# Side-chain edits to a minibinder against a cupin protein

The target was a Cupin type-2 domain-containing protein from Verrucomicrobiota.

Target sequence: MSFLNLEQLPFVGMSYEFAGEKQGAPFSAYIVTAKPGQGPPLHTHPYVEVAFTLEGCATITVGEETHEVNDGGIVVIPANTPHRFVNTGDATLRQIGIHASPRFIQTNLA

Starting binder sequence: SLKERKARVAKATRLTYIVRKKARELKAAGNVEGARKLLEGFRGYVRREKKVDDPVLQDYYESLLAEIEAMEASLDQ

The predicted pose of the binder on its target:
Amino acid sequence: MSFLNLEQLPFVGMSYEFAGEKQGAPFSAYIVTAKPGQGPPLHTHPYVEVAFTLEGCATITVGEETHEVNDGGIVVIPANTPHRFVNTGDATLRQIGIHASPRFIQTNLA
Amino acid sequence: SLKERKARVAKATRLTYIVRKKARELKAAGNVEGARKLLEGFRGYVRREKKVDDPVLQDYYESLLAEIEAMEASLDQ
């Protein structure tokens, strides 16, 4: 049993990283704290991702479709599907991105 | 406006996807020079769009310029 705080997790780019393999969990998560204009490049994962928007708003692209999300928005991103988000609001975007893998695996499309 | 910001992001993100796909197709067909010219044109477009008086869009377009640089670098592989 582990008790953790976000401050104990690695912070990379705009996210705290919860690597499930290090905690005995079957999934990993990004806890996103993105400033206006921030977002990852287009990328894929070989597993499904589910993104929960908790605060703020984002423009999310999945494949060729673009959606606007805000508080309570849930986006399911199928395996091997190009996607990205951008904080297009004026406040901090807070999201939890659940990755259906104990390891983060990302292929940038640039 | 917020509406215009969202529309610009959606458009430029879609164009990035299309341009990347076309550049890769051109390279695969042996036309690396055509791919490079396509990316140069797209870089010019993004630089013009970045002149907007919106700091959020300016940061977003700067990130696209970095993506274009990565695409250009991948042509040499």

All structures and outcomes described here were computed predictions, and none was measured in an experiment.

1. The edit Y17->T, in the binder's first helix, left predicted affinity about the same. The tyrosine had rested against target L42, E64 and P82, whereas threonine only grazed L42. Binder T13 lost contact with target R84, but binder R24 gained a hydrogen bond to the backbone of target A110, which may have compensated. The starting design was retained.

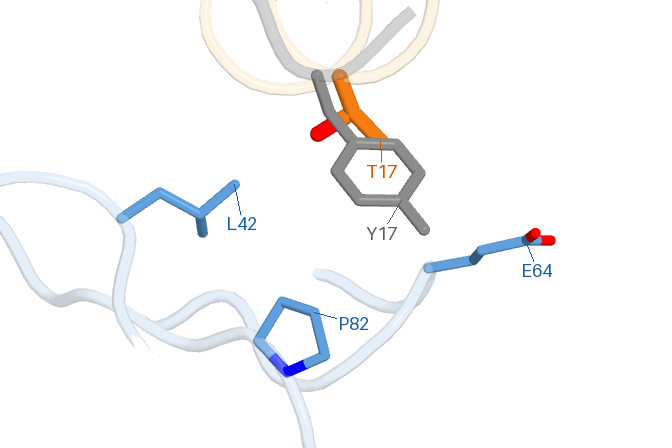
Binder edit Y17->T, with the old side chain in gray, the new one in orange and target L42, E64 and P82 in blue. These views use one predicted model apiece and draw its polar contacts as dashes; the text follows the consensus of the predictions, so the two can differ.

2. In the third helix, V56->D gave a predicted loss. Valine had packed against P36 in a target loop, and the variant could not be placed on the target with confidence. A carboxylate is costly to remove from water and was probably a poor partner for the nonpolar proline ring.

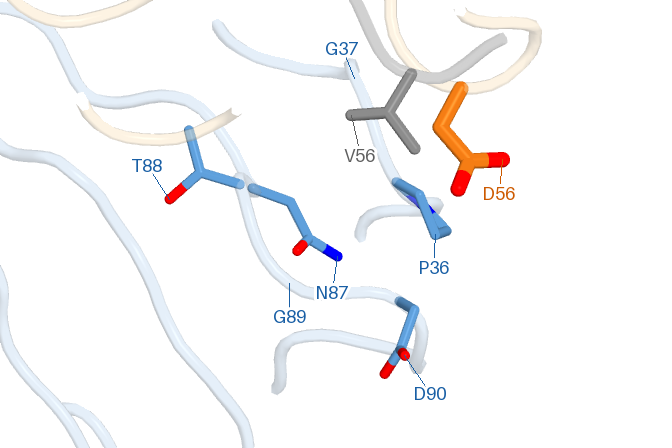
Binder edit V56->D near target P36, G37 and N87 to D90.

3. Y60->H, one turn further along, produced a poorer predicted binder. Tyrosine had lain against V86 on a target strand, but no reliable arrangement emerged for histidine. The smaller, more polar ring may have covered that hydrophobic side chain less well.

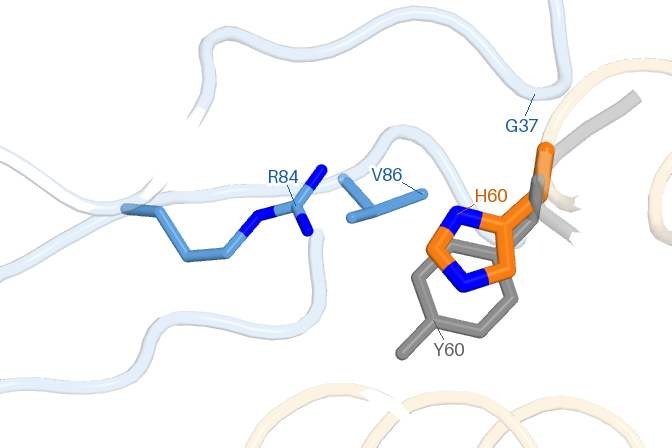
Binder edit Y60->H with target G37, R84 and V86.

4. This round tested Y17->N in the first helix, which was predicted to be tolerated, without gain. Asparagine replaced the ring's packing with glancing contacts to target L42, T61 and G63. As with threonine, the result suggested that the starting design did not depend on a large ring here, although Y17 stayed.

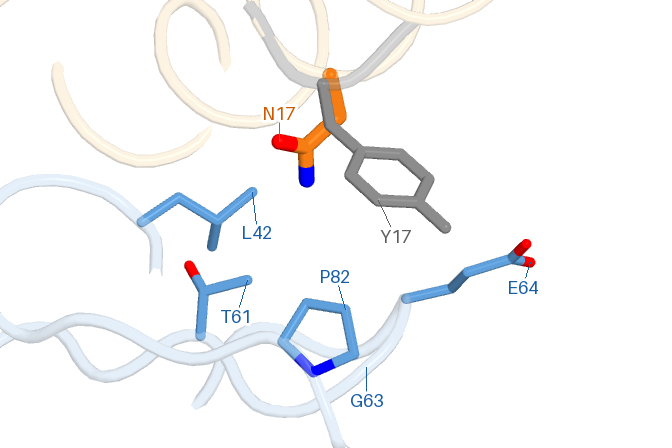
Binder edit Y17->N among target L42, T61, G63, E64 and P82.

5. With L64->F in the third helix, predicted affinity fell. Leucine had only brushed target R84, and the variant's binding position was uncertain. The bulkier ring might have crowded the interface or disturbed the binder's own helices, but the contacts did not settle the cause.

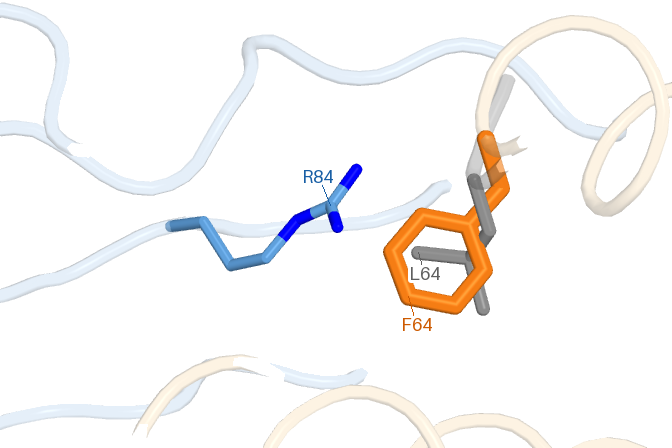
Binder edit L64->F beside target R84.

6. R14->M, in the first helix, made no appreciable difference to predicted binding and was not kept. Arginine had formed a salt bridge with target E64 and a hydrogen bond to its backbone, while methionine lightly touched target T61 and G63. Those polar bonds apparently added little, as is common where water competes for them.

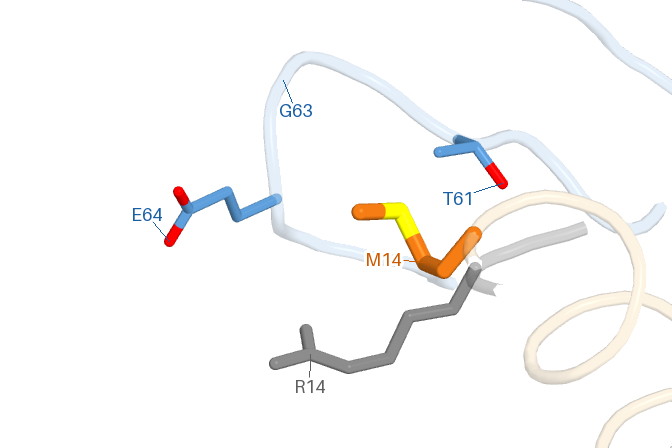
Binder edit R14->M with target T61, G63 and E64.

7. The neighbouring edit T13->K was expected to hurt binding. Threonine had sat against the target strand residues T61 and R84, and lysine yielded no dependable model of the complex. A long, positive side chain plausibly fitted badly in a close-packed site beside an arginine.

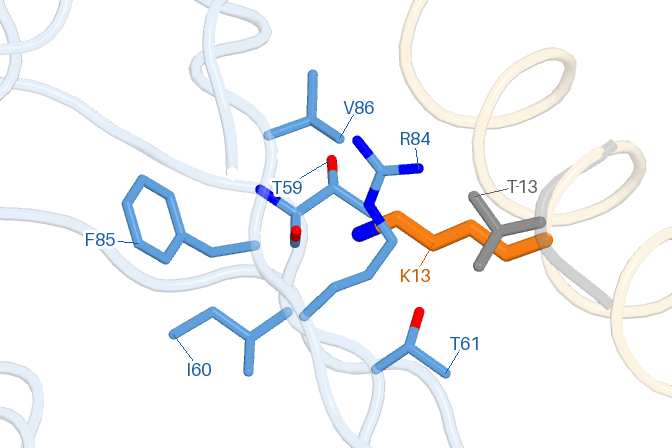
Binder edit T13->K, overlaid on the earlier design's pose, with target T59, T61, R84 and V86.

8. Near the start of the first helix, R5->L was predicted to be damaging. Arginine had packed against target T88, hydrogen-bonded to the backbones of T88 and G89, and paired with the charge of D90. The variant had no well-defined placement, probably because leucine could supply none of the polar bonds to this loop.

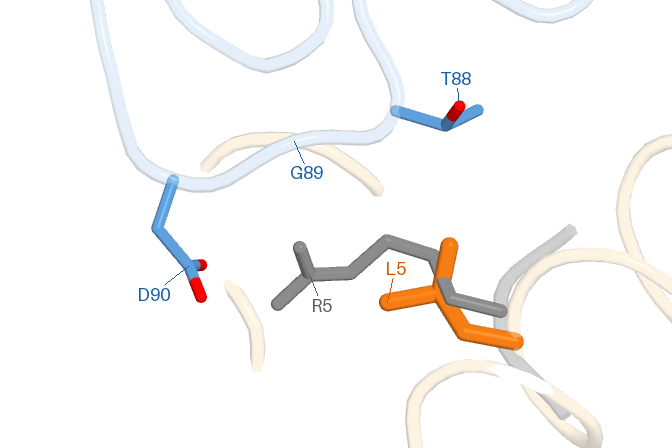
Binder edit R5->L, overlaid on the earlier design's pose, with target T88, G89 and D90.

9. D59->V, in the third helix, brought a large predicted gain. Aspartate had scarcely reached target P36 and G37, whereas valine settled against G37. Glycine leaves its backbone open to close approach, and a compact nonpolar group could likely cover it without the cost of burying a charge. This variant became the best design so far.

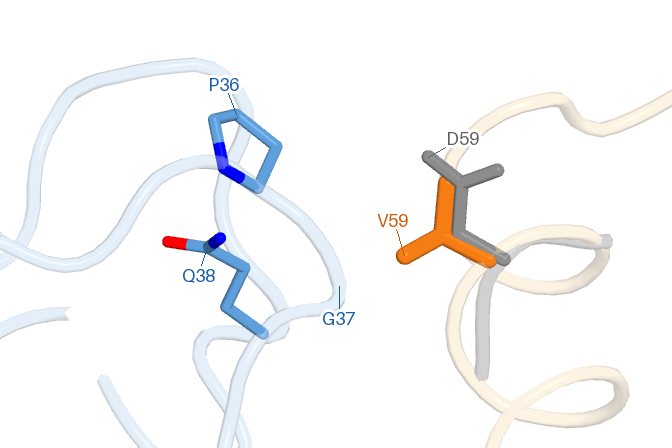
Binder edit D59->V beside target P36, G37 and Q38.

10. On that background, R20->F in the first helix raised predicted affinity. Arginine had contacted target L109 and A110 and hydrogen-bonded to the A110 backbone. Phenylalanine packed against L109, a hydrophobic pairing that may explain the benefit. Binder R24 also gained a hydrogen bond to the L109 backbone, and binder T13 exchanged packing for a hydrogen bond with target T61. F20 was carried forward with V59.

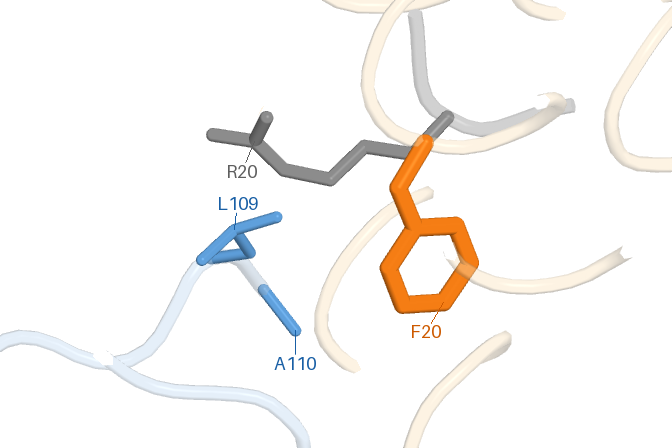
Binder edit R20->F with target L109 and A110.

11. M71->W, late in the third helix, gave a poorer predicted binder than the best design so far. Methionine had reached both target L109 and A110, but tryptophan kept only A110, and binder T13 reverted from hydrogen bonding to packing with target T61. A flexible chain may have followed the target's C-terminal end better than a rigid ring.

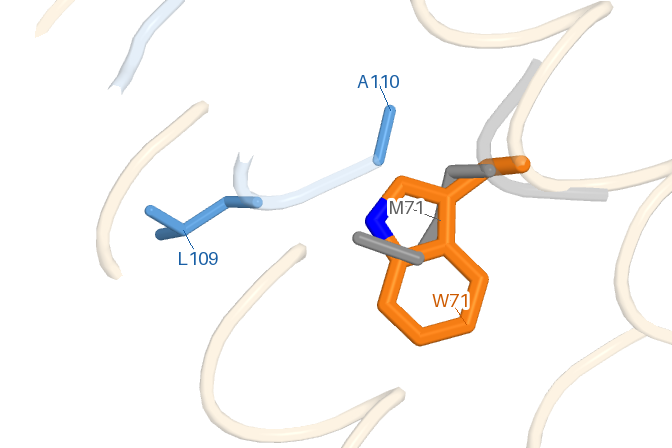
Binder edit M71->W with target L109 and A110.

12. For E67->I, also in the third helix, the predicted loss was large. Glutamate had formed a salt bridge with target R84 and a hydrogen bond to the L42 backbone while lying against P41. Isoleucine preserved only the P41 contact, and among other shifts binder Y17 parted from target L42. A branched hydrophobic group probably left these polar target groups poorly satisfied.

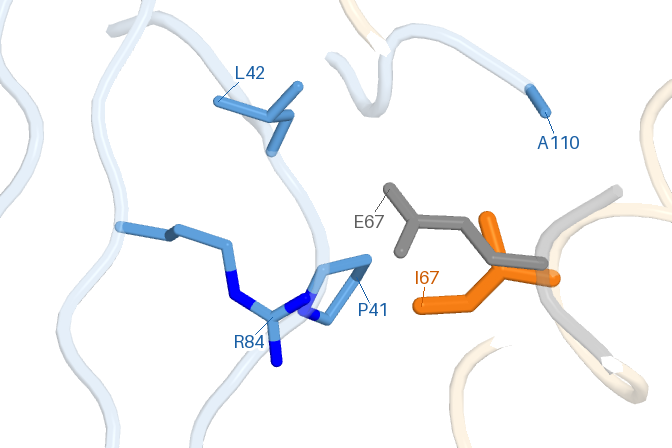
Binder edit E67->I among target P41, L42, R84 and A110.

13. Y17->K, in the first helix, lowered predicted affinity. Lysine kept the contact with target L42, hydrogen-bonded to the G63 backbone and formed a salt bridge with E64, but gave up the ring's packing on G63, E64 and P82. Binder R5 also lost its bond to target G89, and binder V9 its contact with target T88. Since smaller residues had been tolerated here in the starting design, these wider shifts may have mattered more than removal of the ring.

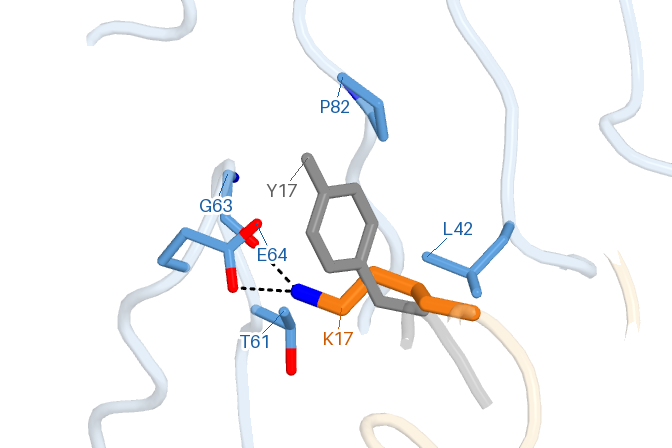
Binder edit Y17->K among target L42, G63, E64 and P82.

14. At the binder's N-terminal end, L2->T was predicted to be neutral. Leucine had skimmed target T88, and threonine made similarly faint contact with T88 and D90. Neither engaged the loop closely, which was consistent with the outcome, and L2 remained.

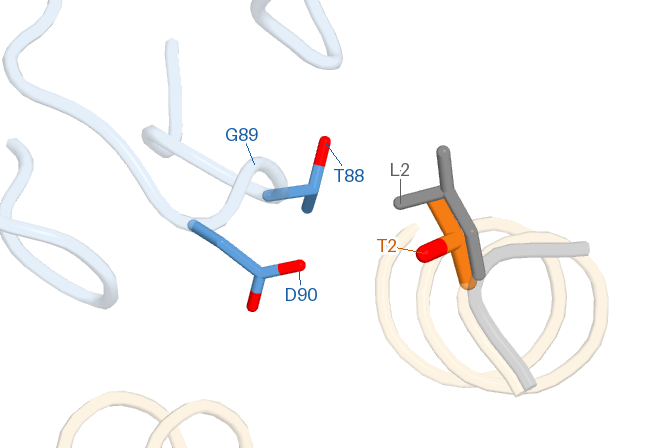
Binder edit L2->T near target T88, G89 and D90.

15. After A70->S in the third helix, predicted affinity held steady. Serine turned a marginal contact with target A110 into packing and a backbone hydrogen bond, and binder F20 also reached A110. The new bond may merely have replaced one with water. The edit was not adopted.

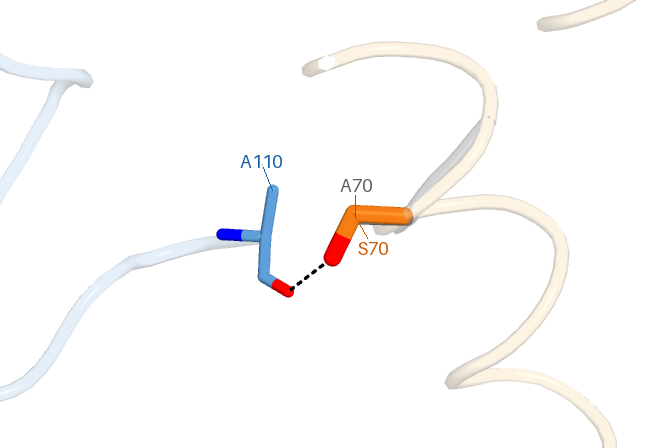
Binder edit A70->S beside target A110.

16. E67->R, in the third helix, was expected neither to help nor to hurt. Arginine still lay against target P41, but lost the bond to L42 and brought a like charge close to R84. New contacts from binder K6, T16 and Y17 to target T66, A110 and L109, respectively, may have offset this and other losses. Set beside isoleucine, the result suggested that a long, polar side chain mattered more than the salt bridge itself. E67 was retained.

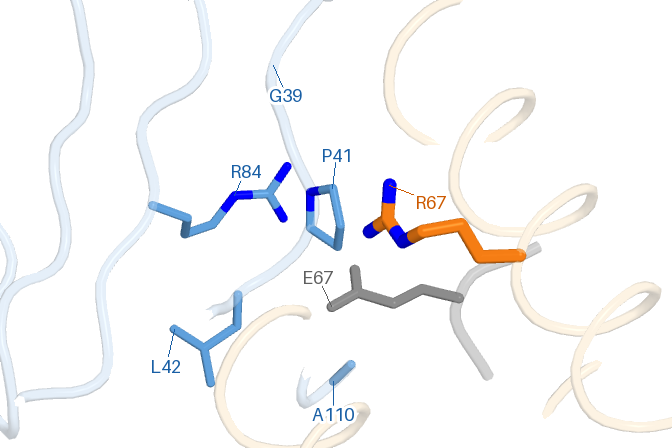
Binder edit E67->R among target P41, L42, R84 and A110.

17. R14->L, in the first helix, was predicted to be advantageous. In the best design so far, arginine made only slight contact with target E64 and T66, whereas leucine packed against E64, presumably along its nonpolar portion. Binder T16 took over from Y17 against target L42, and binder R24 added packing on target L109. Methionine had been neutral here, so either leucine's shape or the intervening edits could account for the difference. L14 was carried forward.

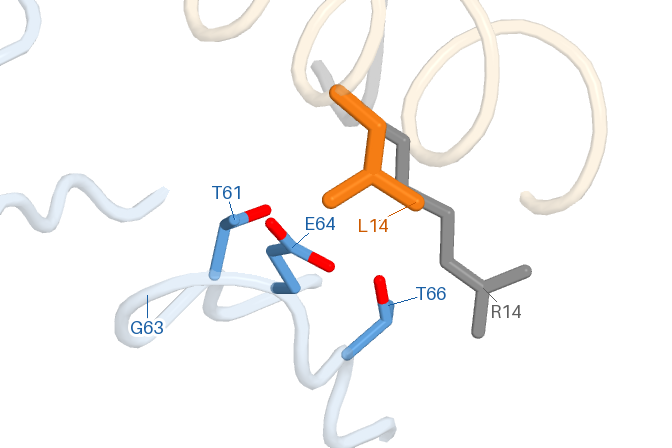
Binder edit R14->L with target T61, G63, E64 and T66.

18. L2->A, at the start of the first helix, resulted in a predicted loss. Leucine's light touch on target T88 disappeared, while binder F20 gained contact with target L109. These small changes did not readily explain the outcome, particularly as threonine had been tolerated, and the edit was dropped.

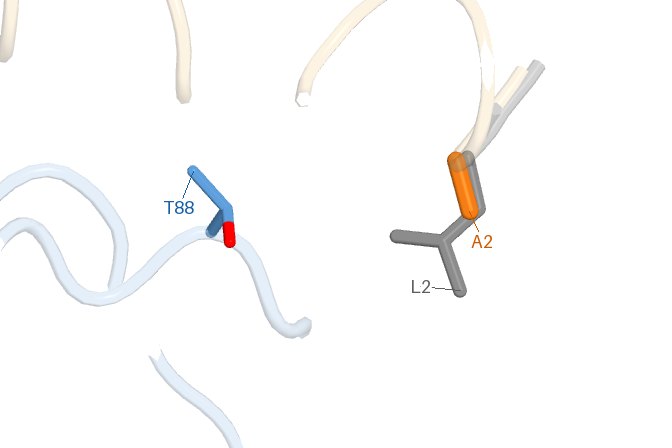
Binder edit L2->A near target T88.

The best design overall combined R14->L, R20->F and D59->V. It was a far better predicted binder than the starting design, and its interface was modelled with confidence.

Final binder sequence: SLKERKARVAKATLLTYIVFKKARELKAAGNVEGARKLLEGFRGYVRREKKVDDPVLQVYYESLLAEIEAMEASLDQ

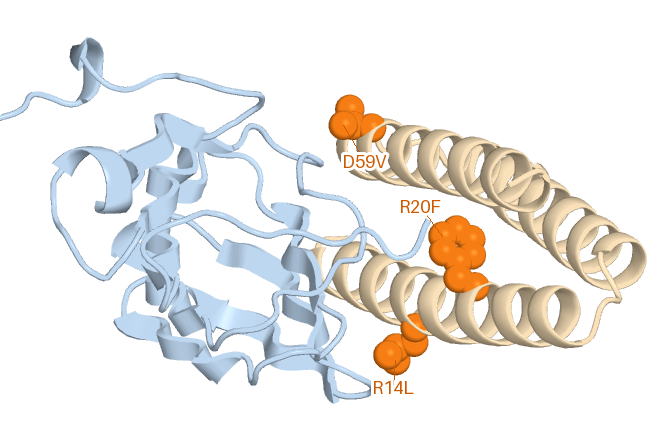
The whole final complex, with the target in pale blue, the binder in pale orange and the side chains that differ from the start as orange spheres.

Taken together, the predictions favored a binder that met this target with two helices and placed nonpolar side chains against its loops: valine at 59 on target G37 above all, leucine at 14 on target E64, and phenylalanine at 20 beside target L109 and A110. They also favored keeping binder V56 on target P36, Y60 on target V86, a compact T13 against target T61 and R84, and a flexible M71 at the target's C-terminal end. Polar side chains were preferred at two sites, with arginine at binder position 5 for the target's T88 to D90 loop and a long, charged residue at 67 beside target P41 and R84. Binder positions 17 and 70 accepted small polar residues without predicted benefit.

The choices disfavored in the binder were aspartate at 56 or 59, lysine at 13 or 17, leucine at 5, isoleucine at 67, histidine at 60, alanine at 2, and bulky rings at 64 or 71. An added hydrogen bond or salt bridge was not, by itself, a reliable sign of better predicted binding.